The target was a TetR family transcriptional regulator from Microbacteriaceae: MSSTSDRATSDRPTGRPRTIDPDAVSLVALRLFDEQGFDAVSMDDVATAAGVSRRSLFRLFPNKAALVWGGLDEFASRFGDALRERPSTESSSVALRAAYRIGATFPDDAVEVTRHRLRVIRANPSLEHVGAATVTSLTDAIVRFVAERDGATPDDLAVSVRAHALAAAASAALTWWALHGDGRPEDVVDRALALLA

The starting binder was a nanobody, numbered here sequentially along its chain: QVQLVESGGGLVQPGGSLRLSCAASGFDVLFSYMTWVRQAPGKGPEWIATIMFGGATLYADSTKGRFTISRDNAKNTLYLQMTSLKPEDTALYYCARMRKPWGDVDDIEYRGPGTQVTVSS

Computed backbone of the complex, before any changes:
């Protein structure tokens, strides 16, 4: 009869670092970037502060920008699920506004971490350049959604303009919220998208 | 109606290469933690690689740079390019959508049926 600990250990996937939480490392890095400046903080500084080896850090995050941008995964998960659940009868603008509101609904204990993340991104022009591929990927997914909902093609002028305008407005709203807003981020995003109606 | 369907497996000689594909439906791979896992007969599952929303990738030490995870967001498809294959790479390979980038079996939200890779001379 095998022990419970032996069976539990054998049933777990292997290959991942046992002691490293990528979210915890990202949060340590974000604090350093906010306090000391993105350019002044090295990957070695992050590894030391997070209590991980340099090798382990680079396995998780190939560069400094990944430490900041990778933390938007929770937004992306909520946004994507919400968009899939929107009634097929809604216009693309109504569906996207709802999905952006849901995507921006961070748990209470994540609101201030999210604000810090957006401030770091805004303050570091090099992060905007590194993040361009990520922003493009999100916008392309929105273009495909708008085209499908509107019965058009992704090349259609109206599709392209609507998708890019909504994405830009949502991004601007979250940045504004991070710098100036007192309330919930989803409310600011929702209000911003209403301005385009 | 989440569905994941792997393909590209087969019999290959040591030193060979294979490219596995995972066609996803019912969700967007862009918005998910997408992961390749393998399971050899009589062994527990082994994480191989994860790709995240921002494009960051995570790899298991066991592959030592021989495997590359990628995705095509327009086709909603995940890939695993495998090179320098060894007999110990023989396993059932499946893709999974995960709740976290690292996790145990409880963090698998959906997985496919898998595609068999057999490395034998």
């Amino acid at each position: 009869m095998s022990s419970t600990s032996d069976r539990a250990t054998s049933d777990r996937p292997t290959g991942r670092p046992r002691t490293i939480d990528p979210d915890a490392v990202s949060l340590v890095a974000l604090r350093l970037f906010d306090e000391q400046g993105f350019d002044a903080v090295s990957m070695d500084d992050v590894a030391t502060a997070a209590g991980v080896s340099r090798r382990s850090l680079f396995r998780l995050f190939p560069n400094k920008a990944a430490l900041v941008w990778g933390g938007l995964d929770e937004f992306a998960s909520r946004f994507g699920d919400a968009l899939r659940e929107r009634p097929s009868t809604e216009s693309s603008s109504v569906a996207l506004r709802a999905a952006y509101r849901i995507g921006a609904t961070f748990p209470d204990d994540a609101v201030e971490v999210t604000r810090h993340r957006l401030r770091v991104i805004r303050a570091n022009p090099s992060l905007e350049h590194v993040g361009a591929a990520t922003v493009t990927s999100l916008t392309d997914a929105i273009v495909r959604f708008v085209a499908e909902r509107d019965g058009a093609t992704p090349d259609d002028l109206a599709v392209s303009v609507r998708a890019h305008a909504l994405a830009a407005a949502a991004s601007a709203a979250l940045t504004w919220w991070a710098l100036h807003g007192d309330g919930r981020p989803e409310d600011v995003v929702d209000r911003a998208l209403a301005l385009l109606a | 109606q989440v569905q994941l369907v792997e393909s590209g497996g087969g019999l290959v000689q040591p030193g060979g290469s294979l490219r596995l594909s995972c066609a996803a439906s019912g969700f967007d791979v862009l918005f998910s933690y997408m992961t390749w896992v393998r399971q050899a007969p009589g062994k527990g599952p082994e994480w191989i690689a994860t790709i995240m929303f921002g494009g960051a990738t995570l790899y298991a030490d066991s592959t030592k740079g021989r495997f590359t995870i990628s995705r095509d967001n327009a086709k909603n498809t995940l890939y695993l390019q495998m090179t320098s294959l060894k007999p110990e790479d023989t396993a059932l390979y499946y893709c999974a959508r995960m709740r976290k980038p690292w996790g145990d079996v409880d963090d698998i939200e959906y997985r496919g049926p898998g595609t068999q890779v057999t490395v034998s001379s």

The site was largely helical, with an adjoining loop near the target's N-terminus. Binder F31 in CDR1 sat among target A76, F79, G80, L138 and A141, while binder Y33, M52 and F53 gathered around target D73. In CDR3, W102 lay against target P17, P22 and L60. All structures and binding outcomes here were computed, and none was measured in an experiment.

Had the first swap, L58M in CDR2, gone ahead, the starting design would have been matched in predicted binding. Leucine rested against target L60, whereas methionine met target P62 in a shifted pose. The exchange brought no evident benefit, and the starting design remained the current lead.

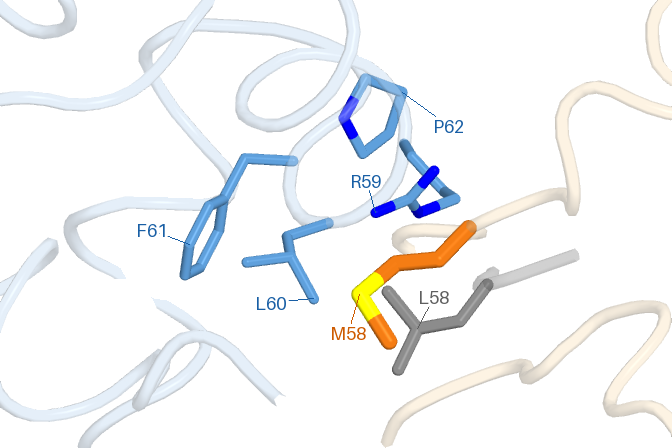
L58M is shown beside target R59, L60, F61 and P62, with the old side chain gray, the new one orange and target residues blue. The close-ups each come from a single predicted structure, whose polar contacts are dashed; the text goes by what most predictions agree on, which may be fewer bonds.

With F53Y in CDR2, predicted binding suffered. Phenylalanine had fitted against target D73, A76 and T134, but the tyrosine variant could not be placed reliably. The added hydroxyl may have lacked room or a partner, and F53 stayed.

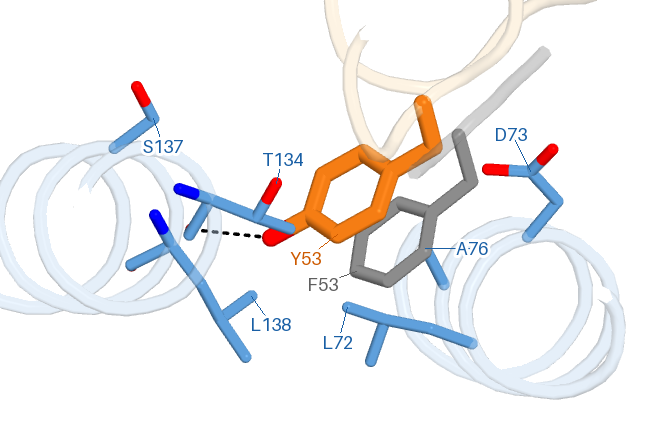
F53Y is shown with target L72, D73, A76, T134, S137 and L138.

The G54M swap in CDR2 was predicted to leave the nanobody far better able to bind. Glycine had only grazed target T134. Methionine settled against target W69, L72 and T134, and its backbone hydrogen-bonded to target D73. A side chain here probably filled vacant space beside the tryptophan, and this variant became the current lead.

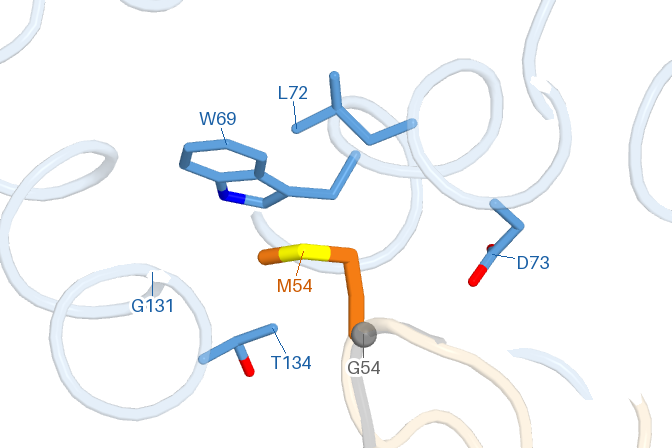
G54M is shown with target W69, L72, D73, G131 and T134.

With G26Y in CDR1, modelled binding came out about equal to that of the current lead. Tyrosine, like glycine, had only marginal contact with target R84, so the ring apparently added no useful surface. G26 was kept.

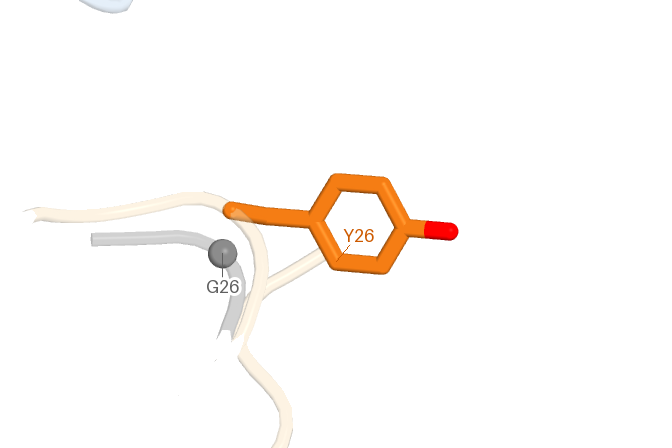
G26Y is shown with no target residue near enough to be drawn.

The F31Y variant was expected to bind far less avidly than the current lead. Phenylalanine had occupied the nonpolar patch formed by target A76, F79, G80, L138 and A141, and with tyrosine no dependable binding arrangement emerged. Burying a hydroxyl without a hydrogen-bond partner is costly, which plausibly explained the loss. The swap was dropped.

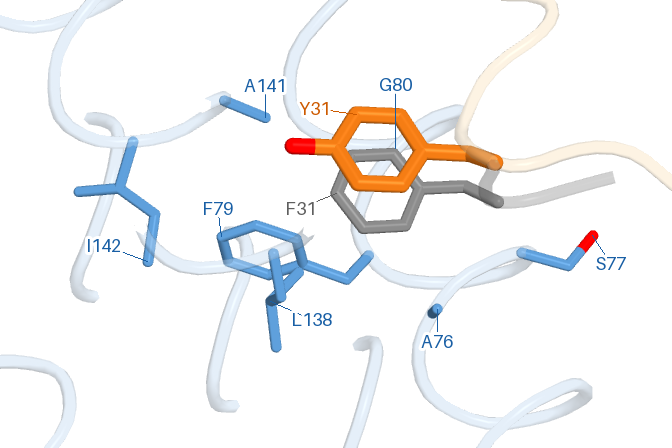
F31Y is shown among target A76, F79, G80, L138, A141 and I142.

Had T57I in CDR2 gone ahead, the current lead would have remained the better predicted binder. Neither side chain held a steady contact with the target. Elsewhere, binder R97 gained a salt bridge to target D81 and binder F53 lost its contact with target L72, so the effect may have been indirect. T57 stayed.

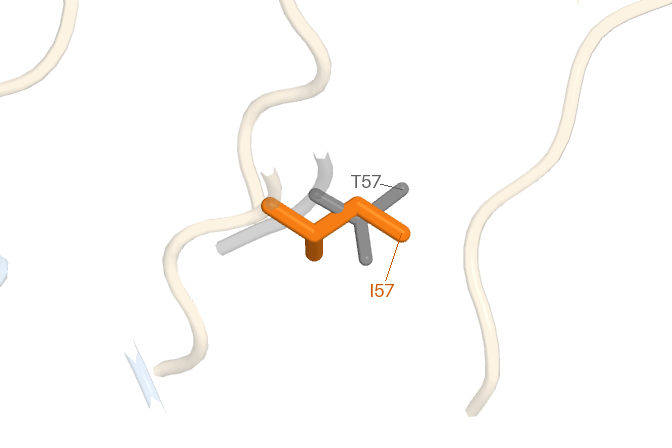
T57I is shown with no target residue within drawing range.

With S32F in CDR1, predicted binding improved. Serine had made no lasting contact, whereas phenylalanine lay across target S77, G80 and D81, probably because a flat ring suited the helix surface left open by glycine. Binder R97 gained a salt bridge to target D81 and was no longer near the like charge of target R84. Binder M54 lost its backbone bond to target D73, and binder D61 its salt bridge to target R55. S32F joined G54M in the current lead.

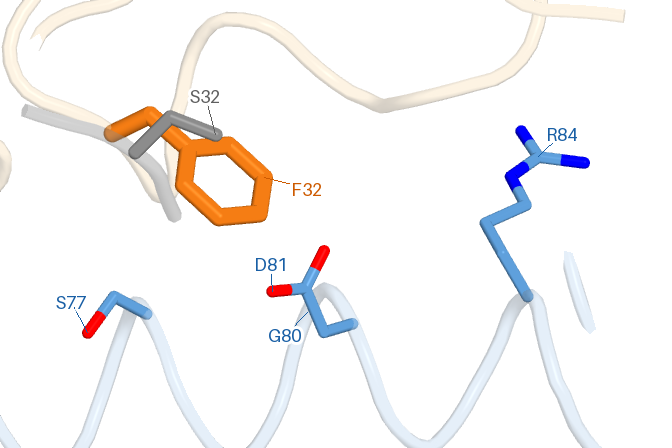
S32F is shown with target S77, G80, D81 and R84.

The paired swaps Y33K in CDR1 and F53W in CDR2 were predicted to leave the nanobody less able to bind. Lysine gave up the tyrosine's contact with target D73. Tryptophan still met target D73, A76 and T134 and added L72, but the backbone hydrogen bond from position 53 to D73 disappeared. The pose shifted, and binder P101 came against target D73. Neither swap could be blamed alone, and neither was kept.

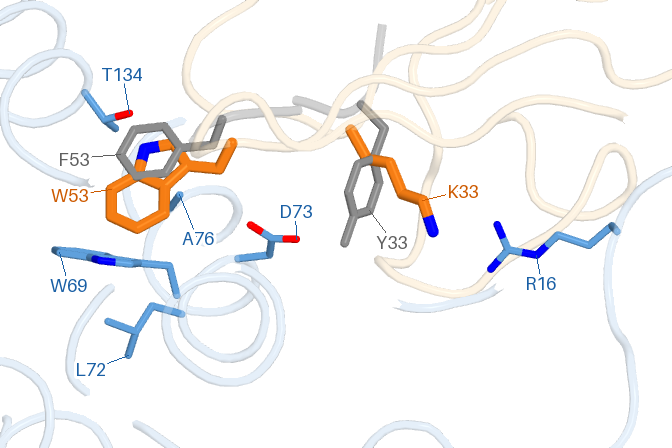
Y33K and F53W are shown with target R16, W69, L72, D73, A76 and T134.

With A56I in CDR2, computed binding came out stronger than for the current lead. Alanine had no consistent contact, while isoleucine reached target P62 and A66, and binder L58 also gained contact with P62. The larger aliphatic group seemed to extend the nonpolar interface, and the swap was carried forward.

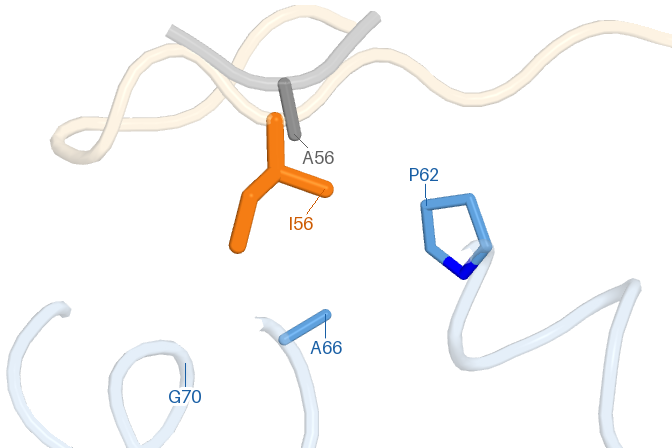
A56I is shown with target P62, A66 and G70.

Had M54N gone ahead, the current lead would have been matched as a predicted binder. Asparagine kept the contact with target W69 and the backbone hydrogen bond to target T134, though it no longer nestled against T134. Binder Y33 gained a hydrogen bond to target D73. Reaching W69 may therefore have mattered more than being hydrophobic. M54 was retained.

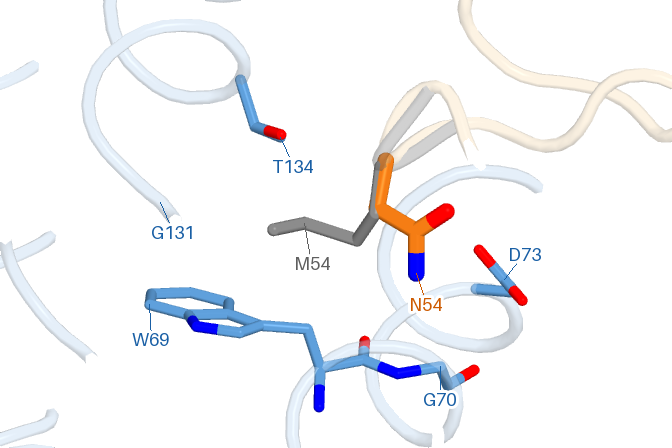
M54N is shown with target W69, G70, D73, G131 and T134.

In the G26E trial, predicted binding was essentially unaffected. Despite its opposite charge, glutamate merely brushed target R84, as glycine had, and formed no salt bridge. The current lead stood.

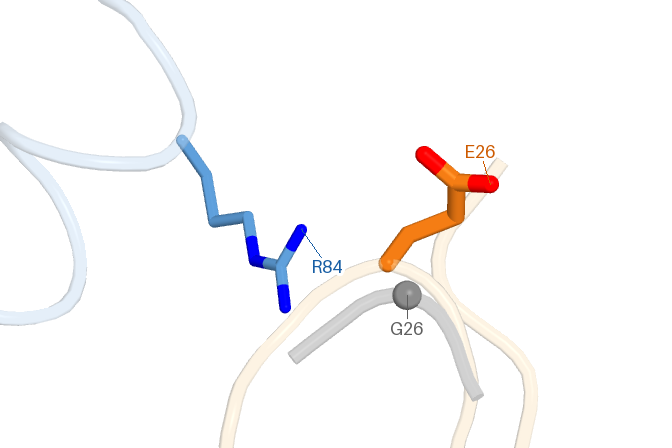
G26E is shown with target R84.

The L30Y swap in CDR1 was predicted to leave the nanobody far less able to bind. Leucine had leaned on target S137, while the tyrosine variant had no trustworthy placement. A long, rigid ring may have crowded that helix, although no new contacts were available to confirm this. L30 stayed.

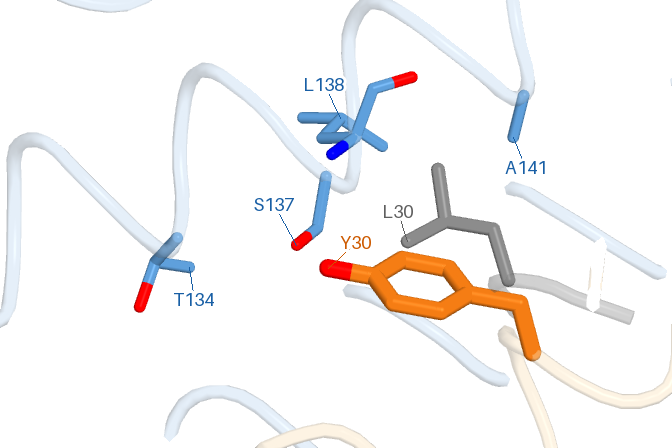
L30Y is shown with target T134, S137, L138 and A141.

With F32L, modelled binding came out far weaker than for the current lead. Where the ring had covered target S77, G80 and D81, leucine only skimmed S77. Binder L30 gained contact with target L138 and framework N73 hydrogen-bonded to target S137, while binder L58 lost target P62. Hydrophobicity alone seemed a poor substitute for an aromatic face, and the swap was discarded.

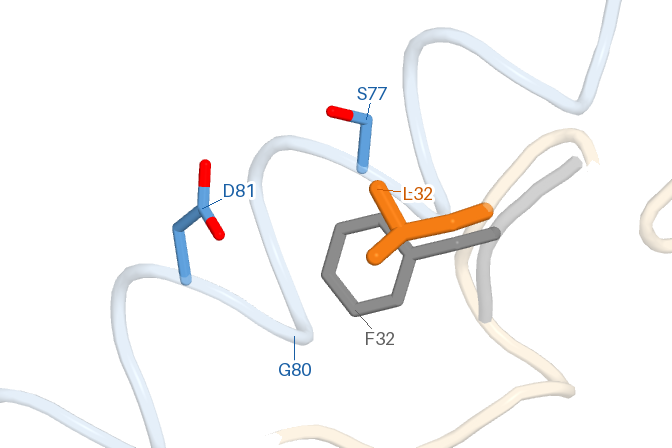
F32L is shown with target S77, G80 and D81.

The CDR2 variant G55L was expected to bind less avidly than the current lead. Glycine had scarcely reached target T134, and leucine made only glancing contact with target A133 and T134. The backbone hydrogen bond of binder M54 moved from target T134 to D73. The loop may have needed glycine's conformational freedom, and G55 was kept.

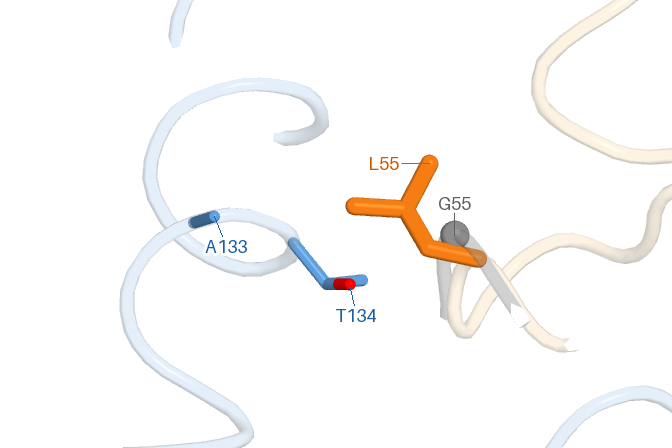
G55L is shown with target A133 and T134.

When F32Y and Y33P went ahead together in CDR1, the current lead was outperformed in predicted binding. Y32 still lay against target S77 and D81, giving up G80 but hydrogen-bonding to both the side chain and backbone of D81. P33 kept the contact with target D73 and lost the tyrosine's hydrogen bond to target E74. Binder L30 gained target L138, binder M52 gained target G70, and the backbone of binder F31 bonded to target S77. The hydroxyl may have suited the aspartate, and proline may have steadied the loop, but the trial could not separate them. Both were carried forward.

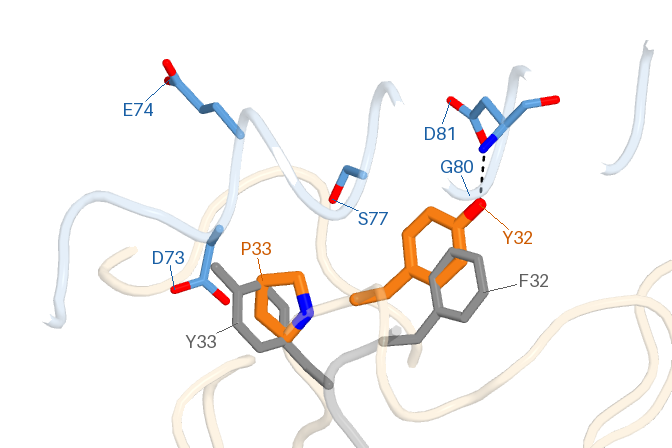
F32Y and Y33P are shown with target D73, E74, S77, G80 and D81.

As for L58I, predicted binding was about unchanged. Leucine had pressed against target L60 and P62, whereas isoleucine only lightly touched target R59, L60 and P62, and binder M52 lost target G70. The contacts did not explain why this cost so little. L58 stayed.

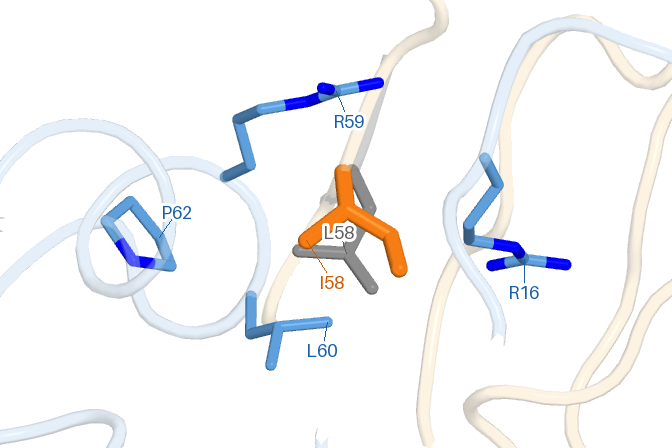
L58I is shown with target R16, R59, L60 and P62.

The best design carried S32Y, Y33P, G54M and A56I, and was predicted to bind far better than the start, with a confidently modelled interface: QVQLVESGGGLVQPGGSLRLSCAASGFDVLFYPMTWVRQAPGKGPEWIATIMFMGITLYADSTKGRFTISRDNAKNTLYLQMTSLKPEDTALYYCARMRKPWGDVDDIEYRGPGTQVTVSS

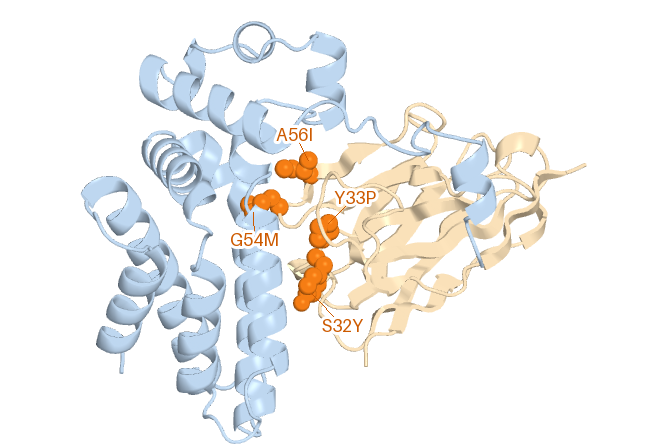
The whole final complex is shown with the target pale blue, the binder pale orange and the side chains that differ from the start as orange spheres.

Overall, the predictions favored an aromatic core on the target's helices. That meant phenylalanine at binder 31, against target F79 and L138, and at binder 53, against target A76 and T134. Binder 32 did best with a ring over target S77 and D81, especially tyrosine paired with P33. In CDR2, they favored a side chain at 54 that reached target W69, whether methionine or asparagine, and isoleucine at 56 against target P62 and A66. CDR3 was never varied, but in the final model W102 lay among target P22, L60, F61 and G70, the loop's backbone bonded to target R16, and D104 formed a salt bridge with target R18.

Binder positions 26 and 58 tolerated the swaps tried without benefit. The predictions disfavored tyrosine at binder 30 or 31 and leucine at 32 most strongly, and also went against F53Y, G55L, T57I and the pairing of Y33K with F53W.